Reading what a binder for the thiamine biosynthesis protein ThiS needs

The target is the thiamine biosynthesis protein ThiS, from bacteria; the sequence shown may be one domain of it.
Target sequence: MNNMNTAPQDTIQVNGHPVPLTEGLSVADAVADLTGRDITAAGRAADGRPLGIAVALDHAVVPRSRWSDTLLEANQTVEIVTAVQGG
Starting binder sequence: SEKEIIERLIELIKSSGPPAKLVLLKIAAAIWEQLDEKTKKRIEELVEGSPPEIKKRFKEALKQNKKRNISPAEEVEELLDEILDIARAEREQ

Folding the sequences together gives this model.
Amino acid sequence: MNNMNTAPQDTIQVNGHPVPLTEGLSVADAVADLTGRDITAAGRAADGRPLGIAVALDHAVVPRSRWSDTLLEANQTVEIVTAVQGG
Amino acid sequence: SEKEIIERLIELIKSSGPPAKLVLLKIAAAIWEQLDEKTKKRIEELVEGSPPEIKKRFKEALKQNKKRNISPAEEVEELLDEILDIARAEREQ
């Protein structure tokens, strides 16, 4: 009955990569960590160019305005799509 | 316009590989109630031509959005802006 609730490790999956889950980690933190982009609190690129990023958490998209107040939980899957793979 | 943004979404879905296609389809699921019937059919055709895993995940996304009833109008407008931003980023490559 309780096998699904006995998970000693604190991790999430970000684009198929396990990432340590720290207290208070948000979708916004995951996006910044993965992309290296400097993102404002409003979910915009600090450099003013198109961000080109979309995020889904498990089964649903997370709008940019909700990135910073959407906290991650153990065993969740974050999918981050970028239109640009530039350097 | 909204129609142009949705056309860009459909083109992005068509041109994307499976991971990106699925996230874009989840955007479509989030705004599903705002789409006209012709657009819904176009997206359903794209899903029908996709691997079974994508069809399954899209159906789950629609089910989750239906349980919430309707996305708030502010959320729909924001998602339309996000689609436009993604399309612009792709063009500037």
């Amino acid at each position: 009955m309780n096998n699904m609730n006995t998970a000693p490790q604190d991790t999430i999956q970000v684009n198929g990569h396990p990432v340590p889950l720290t207290e208070g980690l948000s979708v916004a933190d995951a996006v910044a960590d993965l992309t290296g982009r400097d993102i404002t609190a409003a979910g915009r690129a600090a450099d003013g160019r198109p961000l080109g990023i979309a995020v889904a958490l498990d089964h649903a998209v997370v709008p940019r305005s909700r990135w910073s107040d959407t906290l991650l939980e153990a065993n969740q899957t974050v999918e981050i799509v970028t239109a640009v793979q530039g350097g | 316009s909204e129609k142009e943004i949705i056309e860009r979404l459909i083109e992005l879905i068509k041109s994307s590989g499976p991971p990106a296609k699925l996230v874009l389809l989840k955007i479509a699921a989030a705004i599903w109630e705002q789409l006209d019937e012709k657009t819904k059919k176009r997206i359903e055709e794209l899903v029908e031509g996709s691997p079974p895993e994508i069809k399954k995940r899209f159906k789950e996304a629609l089910k989750q959005n239906k349980k919430r009833n309707i996305s708030p109008a502010e959320e729909v407008e924001e998602l339309l802006d996000e689609i436009l931003d993604i399309a612009r980023a792709e063009r500037e490559q």
The structures and the effects on binding described here were worked out by computer, from models of the interface, and not by experiment.

Problem: The starting design is the first working design. Two changes are made on its last helix, E to D at position 75 and A to L at position 89. Should they go into the affinity-maturation round?

Solution: No; together they seem to undermine binding, by a large predicted margin. In the working design, E75 rests against the target's P63, and A89 only grazes P50, G52 and V84. The mutant has no dependable modelled placement, so its new contacts can't be read. D is shorter than E, which may cost the contact with P63, but neither change can be blamed alone. The working design stays as it is.

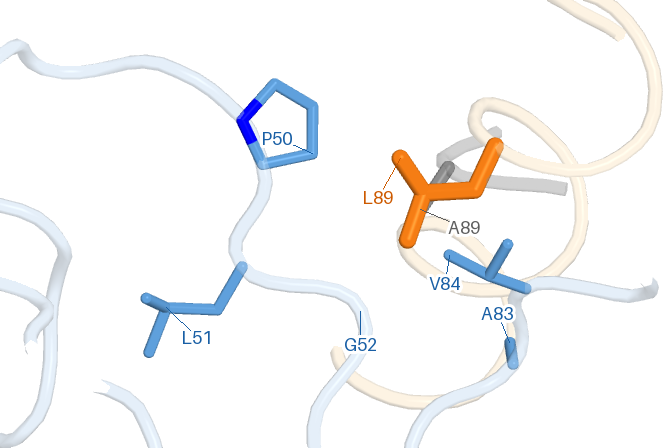
The change A to L at position 89 near the target's P50, L51, G52, A83 and V84, with the old side chain in gray, the new one in orange and the target in blue. Here and below, any dashes link polar atoms that lie close in one sampled model; a bond that most other predictions lack is treated as absent in the text.

Problem: Four changes come together: K to L at position 26 and I to M at position 27, on the second helix, and E to Y at position 82 and D to V at position 85, on the last. True or false: the mutant would outperform the working design in binding the target.

Solution: False; it is predicted to fall far short. K26 pairs with the target's E79, while E82 and D85 both pair with its R64. L, Y and V carry no charge, so those salt bridges can't form, which probably hurts. I27 sat on V61, and what M does there is unclear because the modelled pose is unreliable. All four changes are dropped.

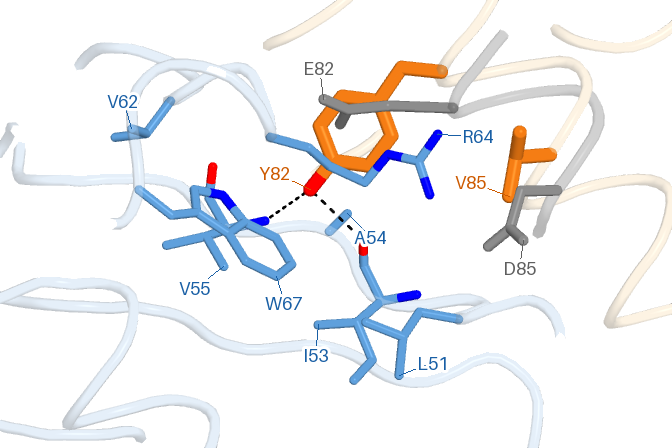
The changes E to Y at position 82 and D to V at position 85, near the target's L51, I53, A54, V55, V62, R64 and W67.

Problem: Now the changes are V to W at position 23 on the second helix, A to L at position 61 on the fourth, and E to Q at positions 78 and 82 on the last. Is this mutant a poorer binder of the target than the working design?

Solution: Yes, a much poorer binder by prediction. W23 does reach more of the target, adding V55, V61 and E79 to the A54, A56 and V81 that V23 touched. But the binder shifts: K26 loses D58 and H59, and A20 loses V81. Q78 keeps its hydrogen bonds, Q82 loses the salt bridge to R64, and L61 still only grazes H59. A larger side chain at 23 may be what moves the binder, though the mix leaves this open. The working design is unchanged.

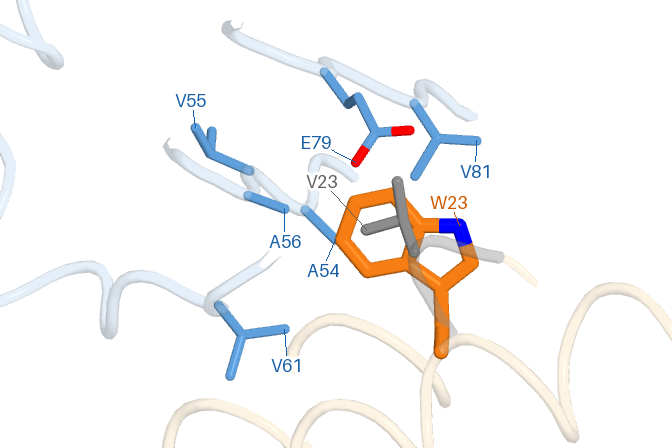
The change V to W at position 23 among the target's A54, V55, A56, V61, E79 and V81.

Problem: Rate this pair as positive, negative or null for affinity: R to D at position 8 on the first helix, and E to V at position 90 on the last.

Solution: Positive, most likely; the mutant is predicted to bind better. Position 8 has no steady contact with the target before or after. E90 only brushed the target's A83, whereas V90 rests against it. V is nonpolar and suits A83 better than a charged E, a likely reason for the gain, though D8 can't be ruled out. Both changes are carried forward.

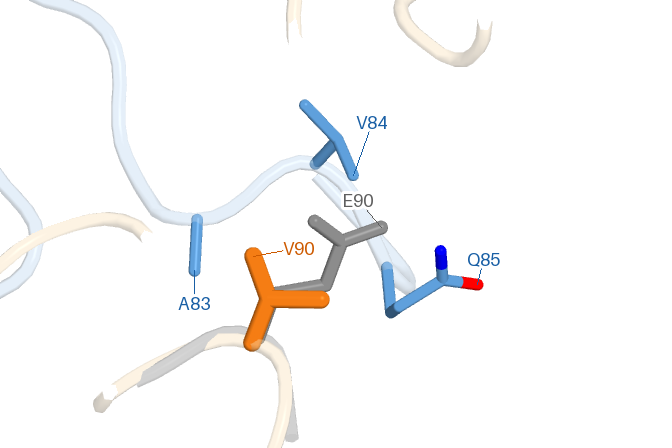
The change E to V at position 90 beside the target's A83, V84 and Q85.

Problem: Should these four go into the affinity-maturation round: L to V at position 22, L to F at position 24 and E to D at position 33, all on the second helix, with E to K at position 60 on the fourth?

Solution: Yes; the set seems to boost binding in the model. K60 now lies against the target's H59, which E60 only grazed. F24 begins to brush V81, V22 still just touches E79, and D33 stays clear of the target. Elsewhere, I86 gains contact with I53. The longer K side chain may explain the fuller contact with H59, but the gain belongs to the set. All four changes join the working design.

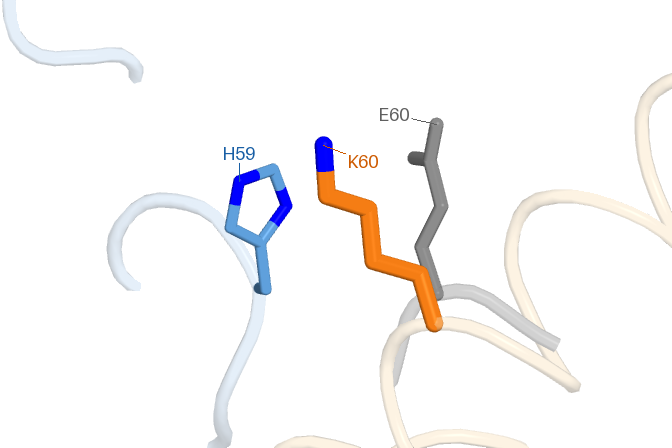
The change E to K at position 60 facing the target's H59.

Problem: The next mutant has I to V at position 27 on the second helix, D to S at position 36 in a loop, and D to E at position 85 and A to L at position 89 on the last helix. True or false: it would outperform the working design.

Solution: True; it is predicted to outperform it. V27 still sits on the target's V61, and S36 touches nothing steadily. E85 keeps the salt bridge to R64 and the hydrogen bonds to the backbone of L51 and G52. L89 now presses on P50 and A83, which A89 only grazed. Some contacts go: I86 with I53, R88 with P50, V90 with A83. A larger nonpolar side chain at 89 probably helps, yet the same change was in the first failed mutant, so it doesn't guarantee success. All four changes are kept.

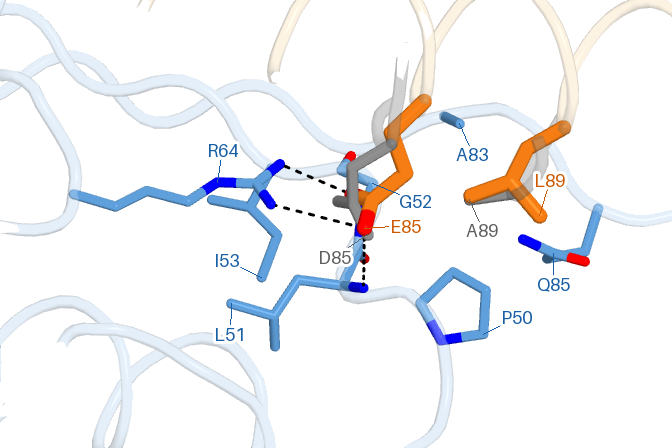
The changes D to E at position 85 and A to L at position 89, near the target's P50, L51, G52, I53, R64, A83 and Q85.

Problem: Three changes on the second helix, V to G at position 23, V to W at position 27 and A to F at position 30, join E to F at position 82 on the last. Is this mutant a poorer binder than the working design?

Solution: Yes, far poorer by prediction, and with no trustworthy pose. V23 covers the target's A54, E79 and V81, and G has no side chain to do so. F82 can't form E82's salt bridge to R64. Either loss may matter, as may the bulk added at 27 and 30 near V61. None of the four is kept.

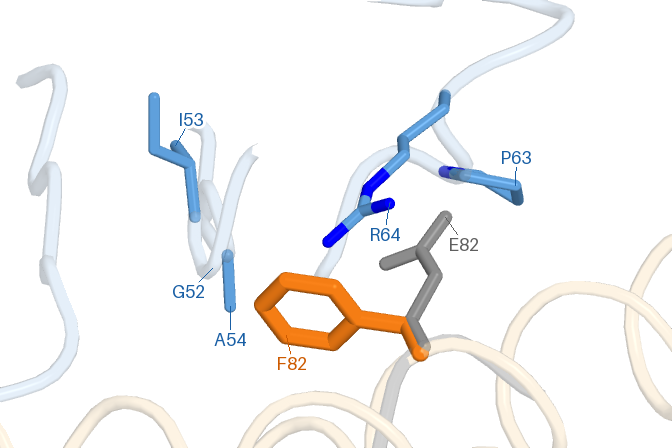
The change E to F at position 82, laid onto the earlier design's pose, near the target's G52, I53, A54, P63 and R64.

Problem: Rate this set as positive, negative or null for affinity: K to I at position 26 on the second helix, with E to T at position 78, E to Y at position 82 and L to M at position 89 on the last.

Solution: Negative, most likely, and strongly so. K26 and E82 both lose their charge, and with it their salt bridges to the target's E79 and R64. E78 had hydrogen bonds to R64 and S65 that the shorter T may not reach. M89 is nonpolar like L, so it seems a less obvious culprit, but the model gives no firm pose to check. The working design stands.

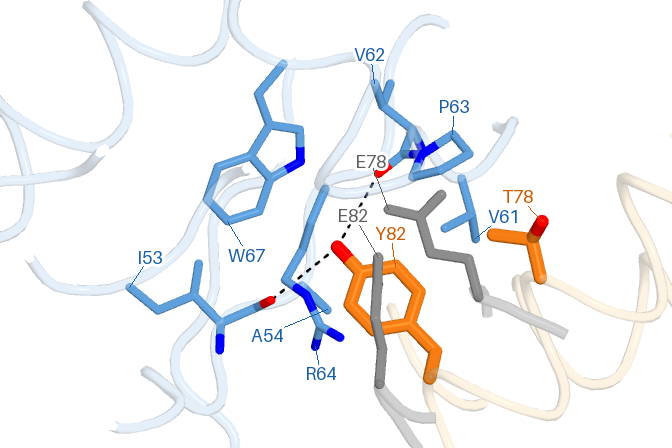
The changes E to Y at position 82 and E to T at position 78, near the target's I53, A54, V61, V62, P63, R64 and W67.

Problem: Should A to I at position 30 on the second helix and K to T at position 60 on the fourth go into the affinity-maturation round?

Solution: No; they seem to undermine binding badly in the model. A30 lightly touches the target's V61, and K60 lies against H59. T is shorter than K and may give up that contact, while I30 may be too large for its place. The pose is too uncertain to decide between them, and both are set aside.

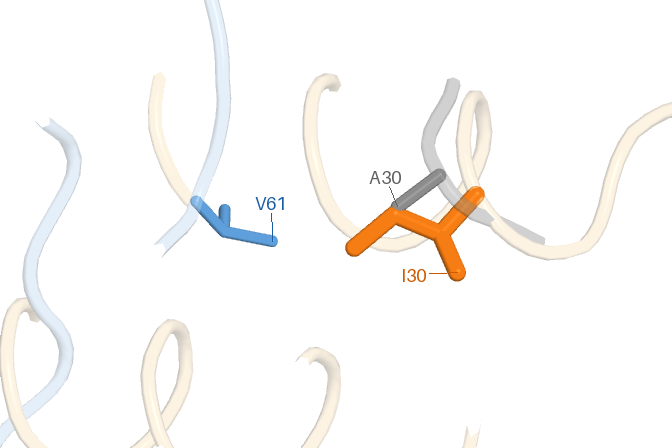
The change A to I at position 30, laid onto the earlier design's pose, next to the target's V61.

Problem: The changes are F to L at position 24 on the second helix, Q to R at position 64 on the fourth, and E to A at position 78 and E to G at position 82 on the last. True or false: the mutant would outperform the working design.

Solution: False; it is predicted to do far worse. E78 and E82 together hold the target's R64 and S65 through hydrogen bonds and a salt bridge, and neither A nor G has a side chain that can do this. That is the likeliest reason. F24 on V81 and Q64 on H59 are also disturbed, and no clear pose emerges. Nothing is carried forward.

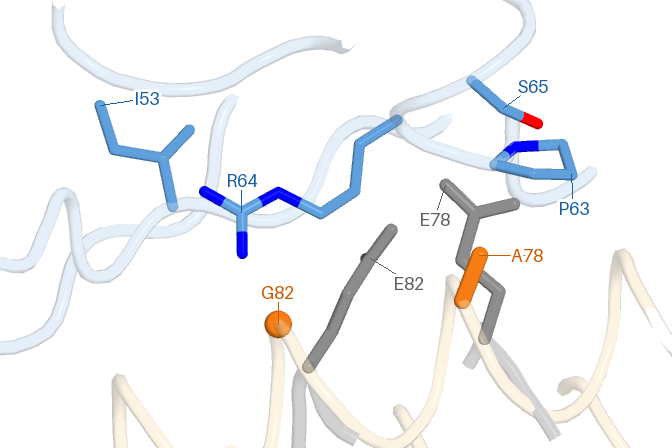
The changes E to A at position 78 and E to G at position 82, by the target's I53, P63, R64 and S65.

Problem: Is this mutant a poorer binder than the working design: K to Q at position 26 on the second helix, R to K at position 57 and Q to N at position 64 on the fourth, and I to Y at position 86 on the last?

Solution: Yes, a much poorer binder by prediction, although Y86 gains contacts with the target's I53, A54 and A83. Around E79 the picture is weaker. Q26 keeps only a hydrogen bond to it and loses D58 and H59, and K57 merely grazes it where R57 made a salt bridge. N64 swaps H59 for the backbone of D58, and F24 loses V81. Weaker charge pairing with E79 may outweigh what Y86 gains. The working design remains.

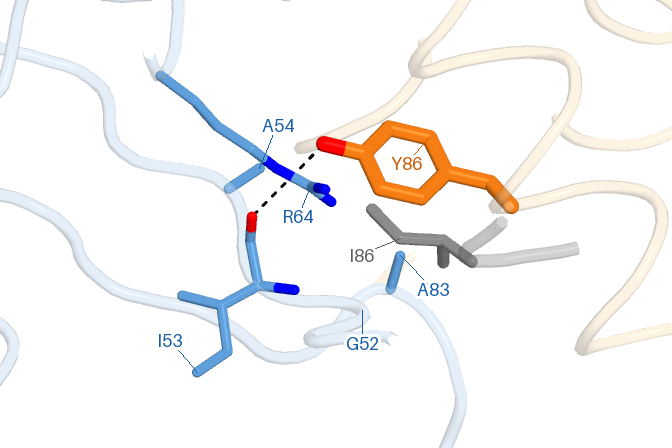
The change I to Y at position 86 near the target's G52, I53, A54, R64 and A83.

Problem: Rate this pair as positive, negative or null for affinity: E to S at position 82 on the last helix and Q to L at position 93 in the loop at the binder's end.

Solution: Negative, most likely, and by a wide margin. S82 still forms a hydrogen bond to the target's R64 but, having no charge, can't keep the salt bridge. L93 touches V84 and G86 but loses Q93's hydrogen bond to the backbone of Q85. Both losses of polar contact may count, and the pair doesn't separate them. Neither change is adopted.

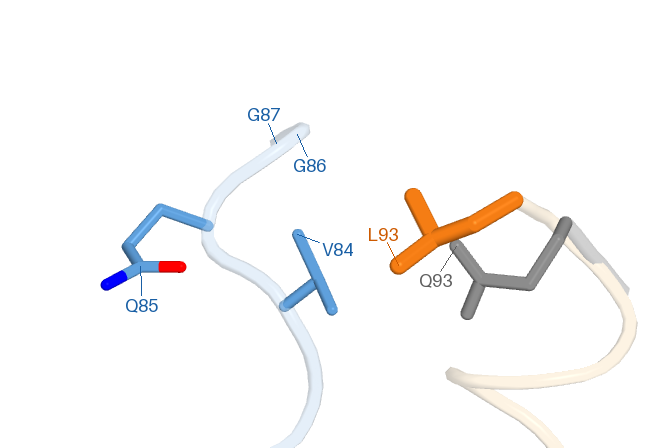
The change Q to L at position 93 beside the target's V84, Q85, G86 and G87.

Problem: Should R to K at position 57 and K to Y at position 60 on the fourth helix, E to R at position 78 on the last, and Q to H at position 93 in the end loop go into the affinity-maturation round?

Solution: No; they seem to undermine binding severely, and the modelled pose can't be relied on. E78 sits beside the target's positively charged R64, so a positive R there probably repels it. The other three also alter working contacts, with E79, H59 and Q85, so the blame may be shared. The working design keeps its residues.

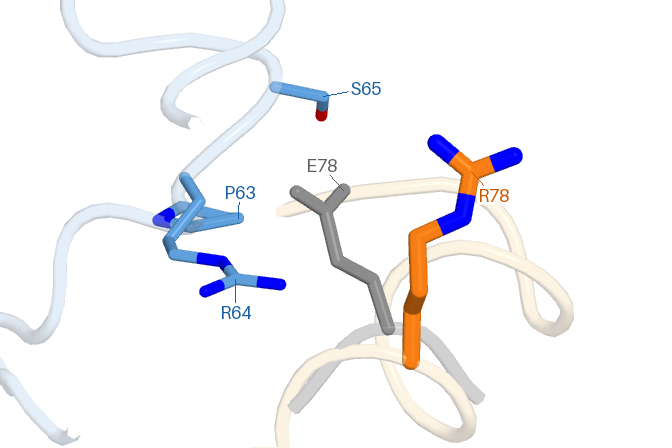
The change E to R at position 78 against the target's P63, R64 and S65.

Problem: The changes are V to I at position 27 on the second helix, and E to D at position 78, E to H at position 82 and L to A at position 89 on the last. True or false: the mutant would outperform the working design.

Solution: False; it is predicted to underperform by a lot. I27 still sits on the target's V61. D78 keeps its bonds to S65 but loses R64 and P63, H82 has no salt bridge to R64, and A89 no longer reaches A83. E85 also loses its salt bridge, while D81 gains one to R64. The shorter or less charged side chains probably hold the target less well. The changes are discarded.

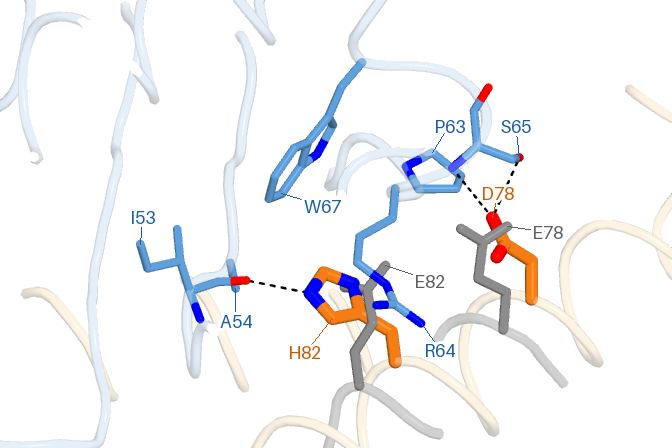
The changes E to D at position 78 and E to H at position 82, near the target's I53, A54, P63, R64, S65 and W67.

Problem: Is this mutant a poorer binder than the working design: A to V at position 20 on the second helix, with E to R at position 78, E to K at position 82 and E to L at position 85 on the last?

Solution: Yes, far poorer by prediction. Three negative side chains around the target's R64 are removed, and two become positive. Repulsion is the natural inference, though without a confident pose it can't be seen directly. V20, in place of the A20 that touches V81, can't be judged separately. The working design holds.

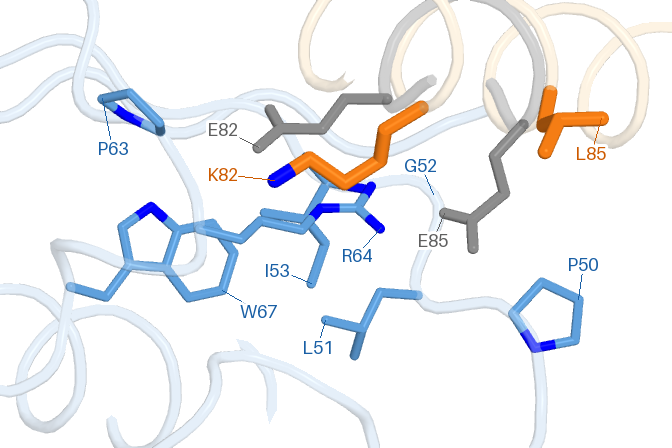
The changes E to L at position 85 and E to K at position 82, laid onto the earlier design's pose, near the target's P50, L51, G52, I53, P63, R64 and W67.

Problem: Rate this pair as positive, negative or null for affinity: E to P at position 75 on the last helix and Q to N at position 93 in the end loop.

Solution: Negative, most likely, with a large predicted drop. P tends to disrupt helices, and position 75 lies in the one that carries much of the interface, so this may be the main harm. N is shorter than Q and may not reach the backbone of the target's Q85. The pose is unresolved, and both changes are rejected.

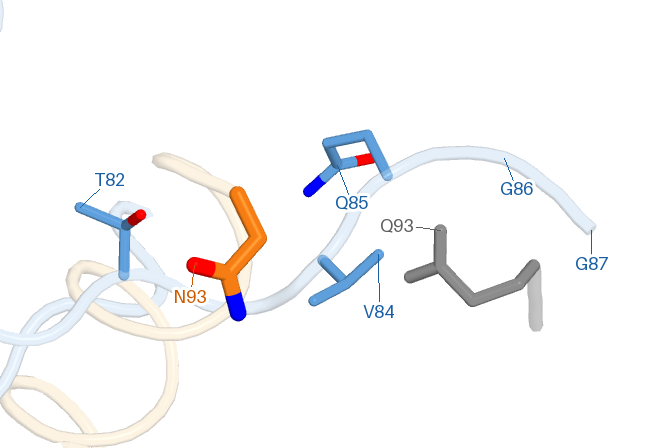
The change Q to N at position 93, laid onto the earlier design's pose, by the target's T82, V84, Q85, G86 and G87.

Problem: Should A to V at position 30 on the second helix and E to K at position 85 on the last go into the affinity-maturation round?

Solution: No; they seem to undermine binding heavily in the model. E85 pairs with the target's R64 and bonds to the backbone of L51 and G52. K reverses the charge and would probably repel R64. V30 may add to the trouble near V61, but no reliable pose shows it. The working design is untouched.

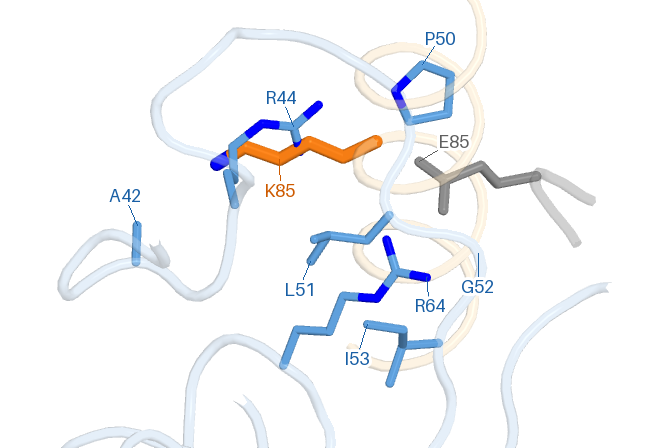
The change E to K at position 85, laid onto the earlier design's pose, near the target's A42, R44, P50, L51, G52, I53 and R64.

Problem: The changes are Q to T at position 64 on the fourth helix, and E to P at position 82, I to L at position 86 and L to S at position 89 on the last. True or false: the mutant would outperform the working design.

Solution: False; it is predicted to do far worse. P82 removes the charge that meets the target's R64 and may also disturb the helix. S89 is small and polar where L89 covers P50 and A83. T64 and L86 replace residues touching H59 and G52, and their share is unknown, since the model finds no firm pose. None of these changes is taken up.

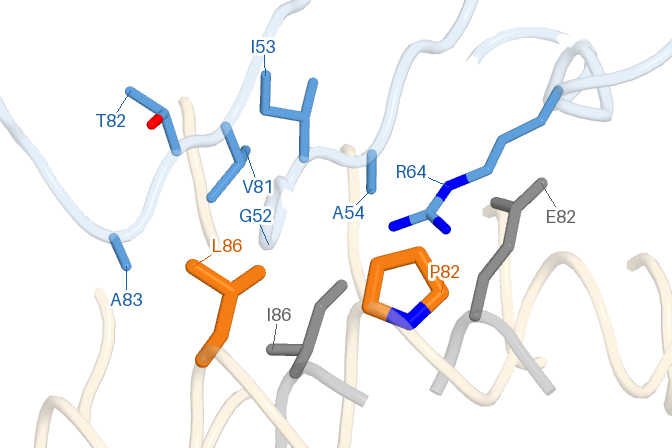
The changes I to L at position 86 and E to P at position 82, near the target's G52, I53, A54, R64, V81, T82 and A83.

The best design is therefore the working design as it stood after V27, S36, E85 and L89 were added, and it is predicted to bind far better than the starting one.
Final binder sequence: SEKEIIEDLIELIKSSGPPAKVVFLKVAAAIWDQLSEKTKKRIEELVEGSPPEIKKRFKKALKQNKKRNISPAEEVEELLDEILEIARLVREQ

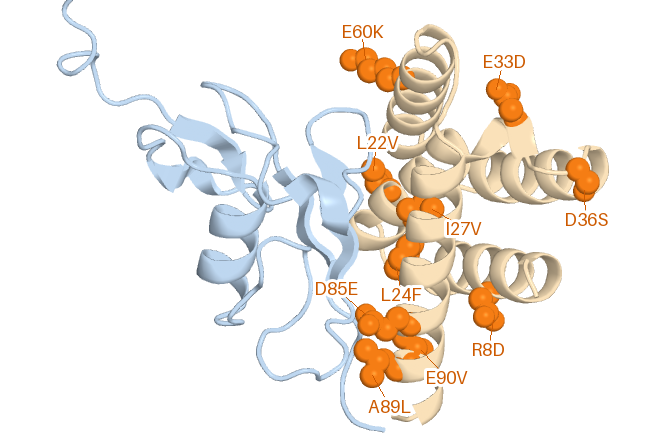
The whole final complex, with the target in pale blue, the binder in pale orange and the side chains that differ from the start as orange spheres.

What does this target want from a binder? The predictions favor negative charge on the last helix facing the target's R64: E at 78, 82 and 85. Every replacement tried at 78 and 82 sits in a mutant that falls far behind, and at 85 only D and E appear in designs that hold up. On the other side, the target's E79 favors positive charge, with K at 26 and R at 57. Between these lie nonpolar contacts: V at 23 and 27 and F at 24 toward A54, V61 and V81, and L at 89 over P50 and A83. K at 60 and Q at 64 cover H59, and Q at 93 holds the backbone of Q85. It seems wise to avoid losing or reversing charge near R64 and E79, placing P in the last helix, and enlarging A30. These lessons keep some doubt, because every mutant combined several changes and none was tested alone.